Side-chain changes in a nanobody designed against a DUF104 domain-containing protein

The starting design was a 120-residue nanobody, modelled with its CDR2 against the strands of a DUF104 domain-containing protein from a Chloroflexota bacterium and its CDR3 along neighboring loops. All structures and binding outcomes here were computed rather than measured.

Target sequence: MNPNILTTGMRCTLSDGSLVEVRSVLPDHVHVRVRYLDTLDNPEIRNGEEREVPFEELIAEYMGTHAEGLT

Starting nanobody: EVQLVESGGGLVQPGGSLRLSCAASGFTISNYIMAWFRQAPGKEREFVAESFRSGDIYYGASVVGRFTMSRDDSKNTVYLQMNSLRAEDTAVYYCAAIRLSIGGGSIHYWGQGTLVTVSS

Backbone model:
């Protein structure tokens, strides 16, 4: 994603499909600190864990949960 | 058998409070994103609140500051405490259990809904 639009509290999908919240954009202009909201059961990462990832790993803003099945 | 059963809806005056419950059976809520949605007559379904597996909780703009979602894992139940109720909060409230996949979440289970009416 464009790093200029990343803000604290923004929810994003990573390239591995994980859902994260942006905690901060680091001063190096390369890395973003994220908190994992859902790791899709990846055993190497725990839900709630924070990591610093390259901004390129953030693929898209999470636009909310699909509401299928109510009609 | 999997079920989500909402309860606690009813008639309440503006400024009042209600607490909704959603009891799950047949699965463990800790493995799911849990959410509340609502639908007023003639309107599209509106997101109310969601609790991620990390424990983080997010609210829709129309309810933030007035509604509080919580979980009780020992009872396999989620709650929605609704305070400072307004006429525009009148809706059928639905509980949902959501599993993420690449590209977004798919709702796996819905409850039947519980009606909340806010009227003088």
């Amino acid at each position: 994603m464009n790093p200029n639009i990343l803000t604290t509290g923004m929810r994003c999908t990573l390239s591995d499909g994980s859902l994260v919240e942006v905690r901060s954009v680091l001063p190096d202009h390369v890395h973003v600190r994220v908190r994992y909201l859902d790791t899709l059961d990846n055993p190497e990462i725990r839900n709630g864990e924070e990591r610093e990832v390259p901004f390129e790993e953030l693929i898209a803003e999470y636009m909310g949960t699909h509401a299928e099945g109510l009609t | 058998e999997v079920q989500l059963v909402e309860s606690g809806g009813g008639l309440v005056q503006p400024g009042g409070s209600l607490r909704l419950s959603c009891a799950a059976s047949g699965f463990t809520i800790s493995n799911y994103i849990m959410a509340w949605f609502r639908q007023a007559p003639g309107k599209e379904r509106e997101f109310v609140a969601e609790s991620f597996r990390s424990g983080d909780i997010y609210y829709g703009a129309s309810v933030v500051g007035r509604f509080t979602m919580s979980r009780d894992d020992s009872k396999n139940t989620v709650y929605l405490q609704m305070n400072s109720l307004r006429a525009e909060d009148t809706a059928v409230y639905y509980c949902a259990a959501i599993r993420l996949s690449i590209g977004g979440g798919s709702i796996h289970y819905w409850g039947q809904g519980t009606l909340v009416t806010v009227s003088s």

Numbering runs sequentially along each chain. In CDR2, F52 lay against the target's R11, L19, L37 and Y62, while E50, R53 and D56 formed salt bridges. In CDR3, L100 rested on the target's L19, D38 and L40. Framework residues R45 and W110 covered the target's A67 and L70. Each variant was built on and compared with the working design, the best up to that point.

The model suggested that H108→V, in CDR3, left affinity about where it was. Neither side chain held a steady contact with the target. Elsewhere, the binder's G103 gained hydrogen bonds and its R99 lost a salt bridge to the target's D41, with little net effect. The substitution was not kept.

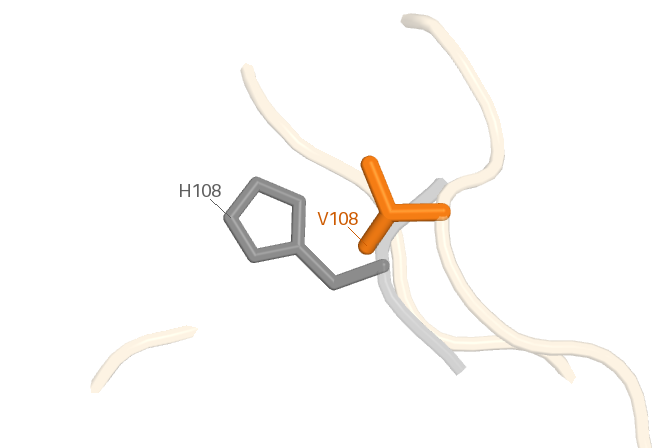
H108→V, with the old side chain in gray and the new in orange; target residues, blue in these close-ups, are too distant to be drawn. Here and below, any dashes link polar atoms that lie close in one sampled model; some don't hold up in repeat predictions, and the text doesn't count them.

Our calculations indicated that S54→N with I98→L strongly disfavored complex formation. In CDR2, S54 had shared a backbone hydrogen bond with the target's L37, and in CDR3, I98 had rested on the target's T65. The variant could not be placed reliably, so neither substitution could be singled out, and both were dropped.

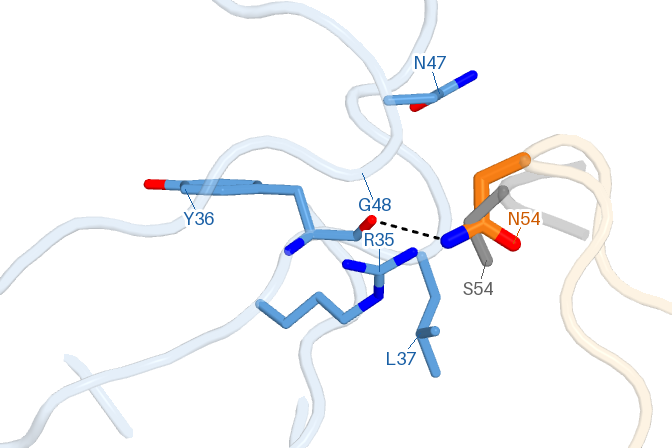
S54→N beside target residues Y36, L37 and N47.

With I98→L and S101→V, both in CDR3, binding was likely to be comparable. Leucine met the target's T65 as isoleucine had, and valine, like serine, only grazed the target's L40. This tolerance of leucine cast suspicion on S54→N in the previous pair. The starting design stayed in place.

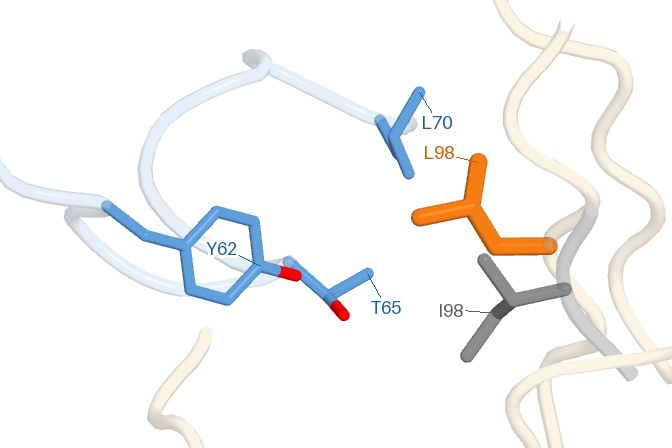
I98→L near target residues Y62, T65 and L70.

The predicted effect of I107→T on binding was negligible. Threonine gave up the contact this CDR3 isoleucine had made with the target's T65, which suggested that the contact contributed little. It was not carried forward.

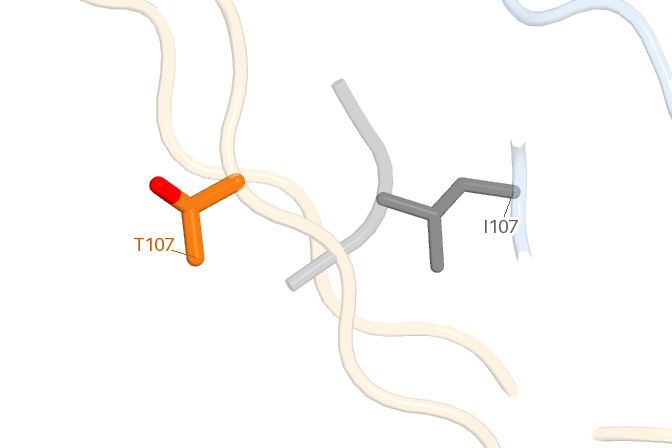
I107→T, with the old binder laid onto the new pose and no target residue near enough to draw.

The pair R53→W and I102→W came out as a heavy loser for predicted binding. R53 had formed salt bridges with the target's D38 and D41, whereas I102, in CDR3, had only brushed its G17 and L40. No dependable pose emerged. Losing a positive charge beside two aspartates was a plausible cause, though the bulk of either tryptophan could also have mattered. Both were discarded.

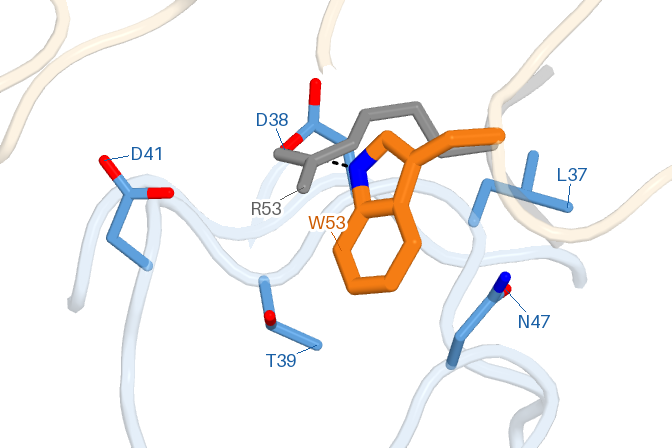
R53→W near target residues L37, D38 and D41.

For S101→Y with I102→R, the computed verdict was favorable. Tyrosine stayed at the fringe of the target's L40, as serine had. Arginine reached further than isoleucine, lying against the target's L40 and N42 and hydrogen bonding to the L40 backbone. A long hydrogen-bond donor plausibly suited this loop's backbone carbonyls, although the pair did not separate the two effects. This variant became the working design.

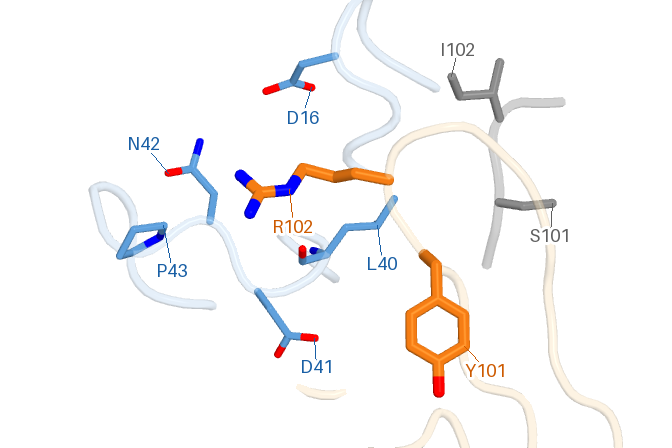
I102→R and S101→Y near target residues L40, D41 and N42, with the old binder laid onto the new pose.

The model suggested that Y101→M with R102→M lowered affinity. Position 101 remained marginal to the interface. M102 still touched the target's L40 but lost the backbone hydrogen bond and the contact with N42, hinting that length without a polar tip was insufficient. Y101 and R102 were retained.

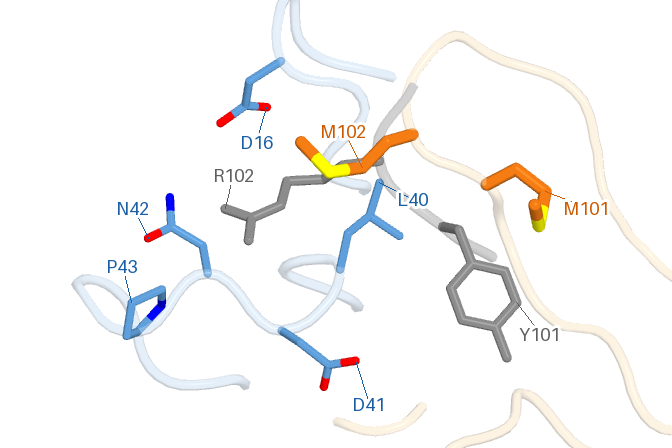
R102→M and Y101→M near target residues L40, D41 and N42.

Calculations indicated that Y58→S with Y101→A disfavored the complex. In CDR2, Y58 had lain across the target's R11, E21 and L37 and hydrogen bonded to E21. Serine offered only a hydrogen bond to R11, and the binder's E50 and F52 lost contacts with the target's Y62. Since position 101 hardly met the target in either form, the missing ring at 58 seemed the likelier cause. Neither substitution was kept.

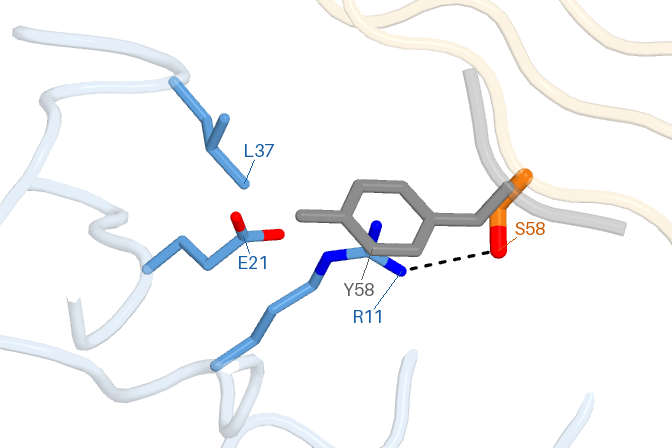
Y58→S facing target residues R11, E21 and L37.

With I33→T, in CDR1, and S54→N, binding was expected to be poorer. Position 33 made only glancing contact before and after. N54 kept the backbone hydrogen bond to the target's L37 and added one to the Y36 backbone, but the pose shifted and the binder's R53 lost its own backbone bond to L37. The larger side chain may have displaced CDR2, so that a local gain came at a cost nearby. The pair was set aside.

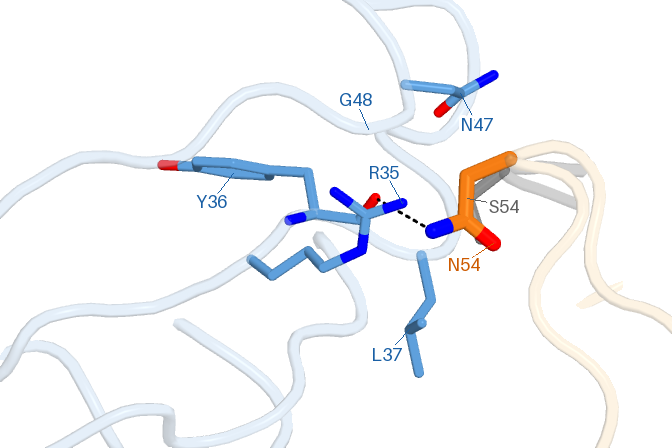
S54→N among target residues Y36, L37, N47 and G48.

When H108→V was made on the design carrying Y101 and R102, its predicted effect was essentially null. Again neither histidine nor valine engaged the target steadily, and the working design was unchanged.

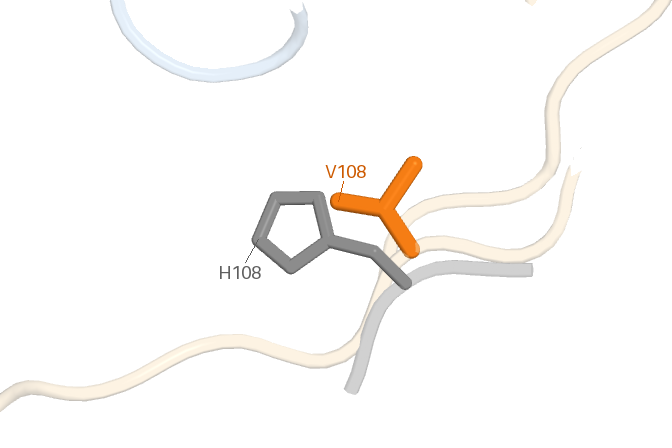
H108→V, with no target residue close enough to be shown.

On its own, S54→Y was a clear loser, with predicted binding far weaker. Tyrosine touched the target's D38 and N47, but the binder's residues 53 and 54 both lost their backbone hydrogen bonds to the target's L37. Such bonds need the two main chains close together, which a small side chain presumably allowed and a ring prevented. Serine stayed.

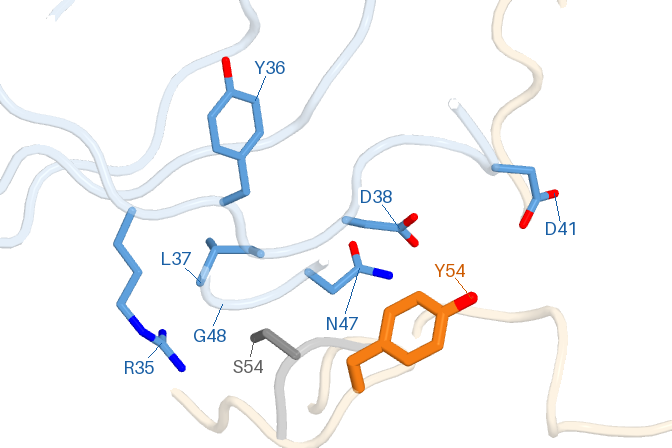
S54→Y near target residues L37, D38 and N47.

For S54→L with I98→Q, the computed verdict was strongly unfavorable. L54 still touched the target's L37 and N47, yet the same backbone bonds disappeared. Q98 kept contact with the target's T65 and added a hydrogen bond to its Y62. The resemblance to the tyrosine variant pointed to crowding at 54, leaving the value of glutamine unresolved. Both were dropped.

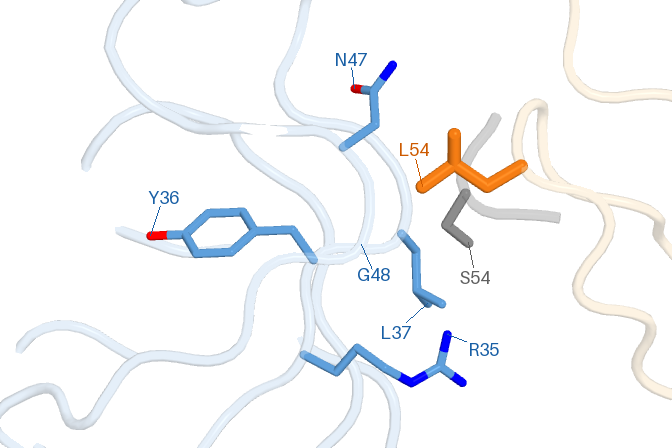
S54→L beside target residues Y36, L37 and N47.

The model suggested that I33→D with F52→L left affinity far lower, and it found no trustworthy pose. F52 had spanned the target's R11, L19, L37 and Y62, a patch that leucine might cover less fully. Aspartate at 33 would also have put a charge near the target's L19 and acidic D38, which isoleucine had only skimmed. Either could have been responsible, and neither was kept.

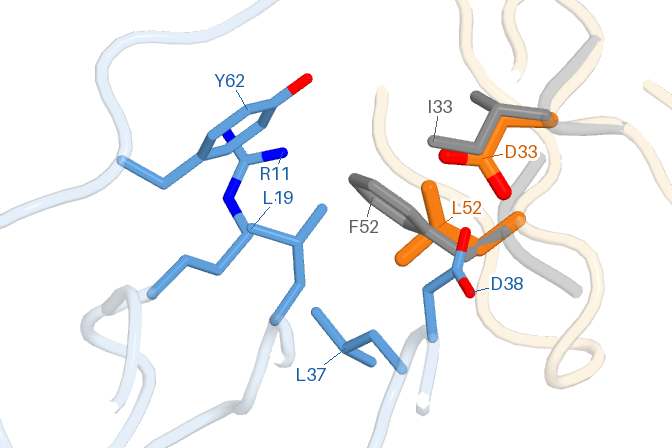
F52→L and I33→D near target residues R11, L19, L37, D38 and Y62, with the variant laid onto the earlier design's pose.

Our calculations indicated that R53→G with Y58→L strongly disfavored association. The binding arrangement was too uncertain to read contacts from. Glycine could not replace the salt bridges to the target's D38 and D41, nor leucine the hydrogen bond to its E21, but their shares of the loss were unknown. The working design stood.

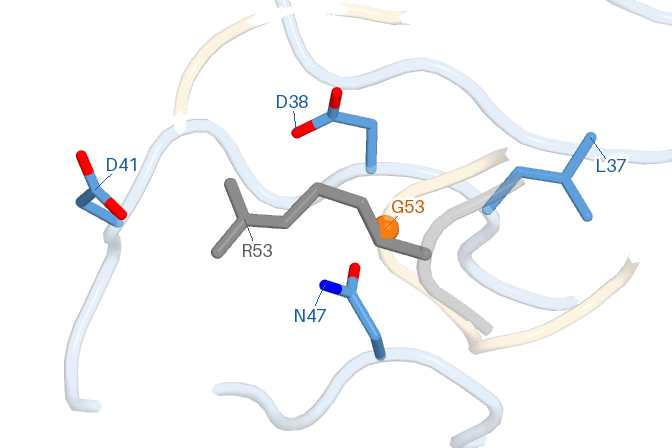
R53→G near target residues L37, D38 and D41.

With I98→K alone, binding was likely to be better. Isoleucine had simply rested on the target's T65, whereas lysine kept that contact and hydrogen bonded to both T65 and Y62. Its hydrocarbon stem could apparently do the packing while its amine reached polar groups that isoleucine and leucine could not use. K98 joined the working design.

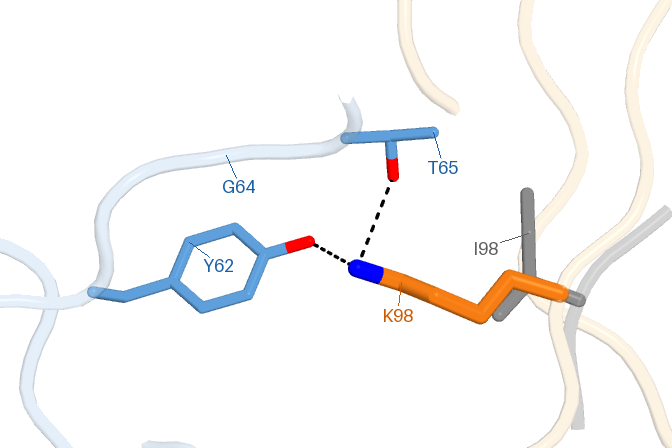
I98→K near target residues Y62, G64 and T65.

The predicted effect of reverting R102→I was unfavorable. In the working design, arginine hydrogen bonded to the backbone of the target's D16, T39 and L40 and touched N42, while isoleucine only leaned on L40. This single change supported the inference that arginine had driven the earlier gain alongside Y101, and it was retained.

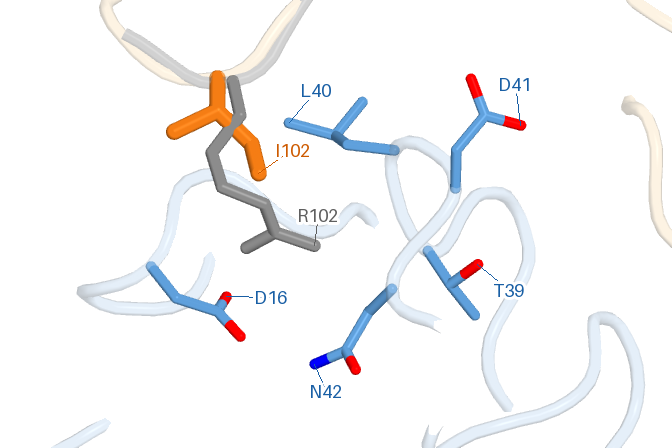
R102→I near target residues D16, T39, L40 and N42.

Together, L100→F and H108→V made a winner for predicted binding. F100 kept leucine's contacts with the target's L19 and L40 and extended to Y62, while V108 merely grazed the target's L70. Nearby, the binder's K98 traded its packing on the target's T65 for a hydrogen bond to the G64 backbone. Because H108→V had been neutral alone on earlier designs, the broader ring at 100 probably supplied the gain. Both were carried forward.

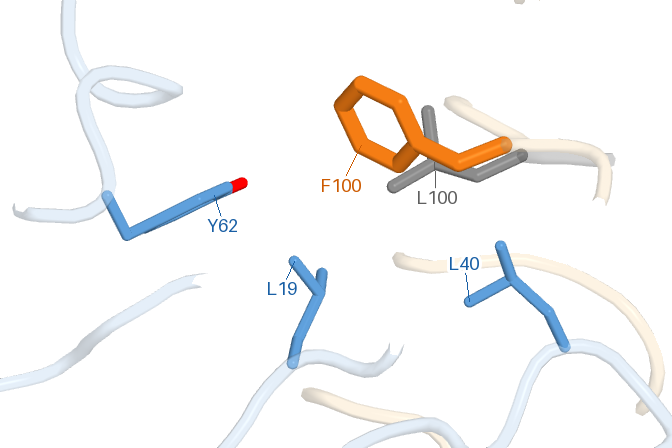
L100→F against target residues L19, L40 and Y62.

The best design overall carried I98→K, L100→F, S101→Y, I102→R and H108→V, all in CDR3. It was predicted to bind far better than the start, with a confidently modelled interface.

Final nanobody: EVQLVESGGGLVQPGGSLRLSCAASGFTISNYIMAWFRQAPGKEREFVAESFRSGDIYYGASVVGRFTMSRDDSKNTVYLQMNSLRAEDTAVYYCAAKRFYRGGGSIVYWGQGTLVTVSS

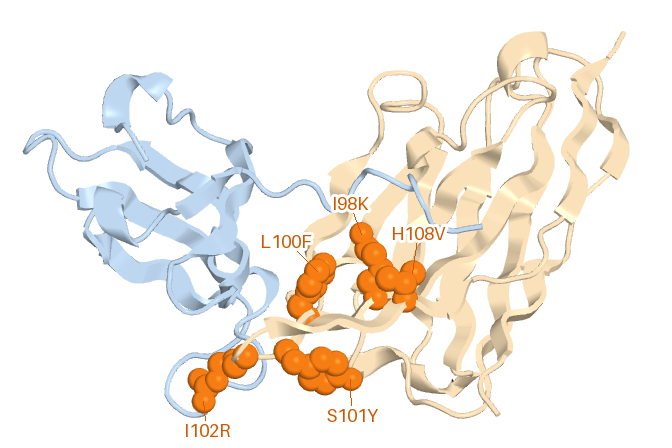
The whole final complex, with the target in pale blue, the binder in pale orange and the side chains that differ from the start as orange spheres.

The predictions favored leaving CDR2 intact: a small serine at 54 for backbone pairing with the target's L37, aromatic rings at 52 and 58 over its strands, and arginine at 53 facing its D38 and D41. The evidence for 52, 53 and 58 came only from paired substitutions. The binder's E50 and D56, opposite the target's R11 and R35, and its framework contacts around the target's T65 to L70 were also part of the interface but were never varied.

In CDR3, the predictions favored long, positively charged hydrogen-bond donors at 98, toward the target's Y62 and G64, and at 102, toward its L40 loop, although the exact bonds varied between models. They also favored an aromatic ring at 100 across the target's L19, L40 and Y62. Positions 101, 107 and 108 appeared to matter little. The changes to avoid, on these calculations, were larger side chains at 54, nonpolar ones at 102, and probably any loss of the rings or the positive charge in CDR2.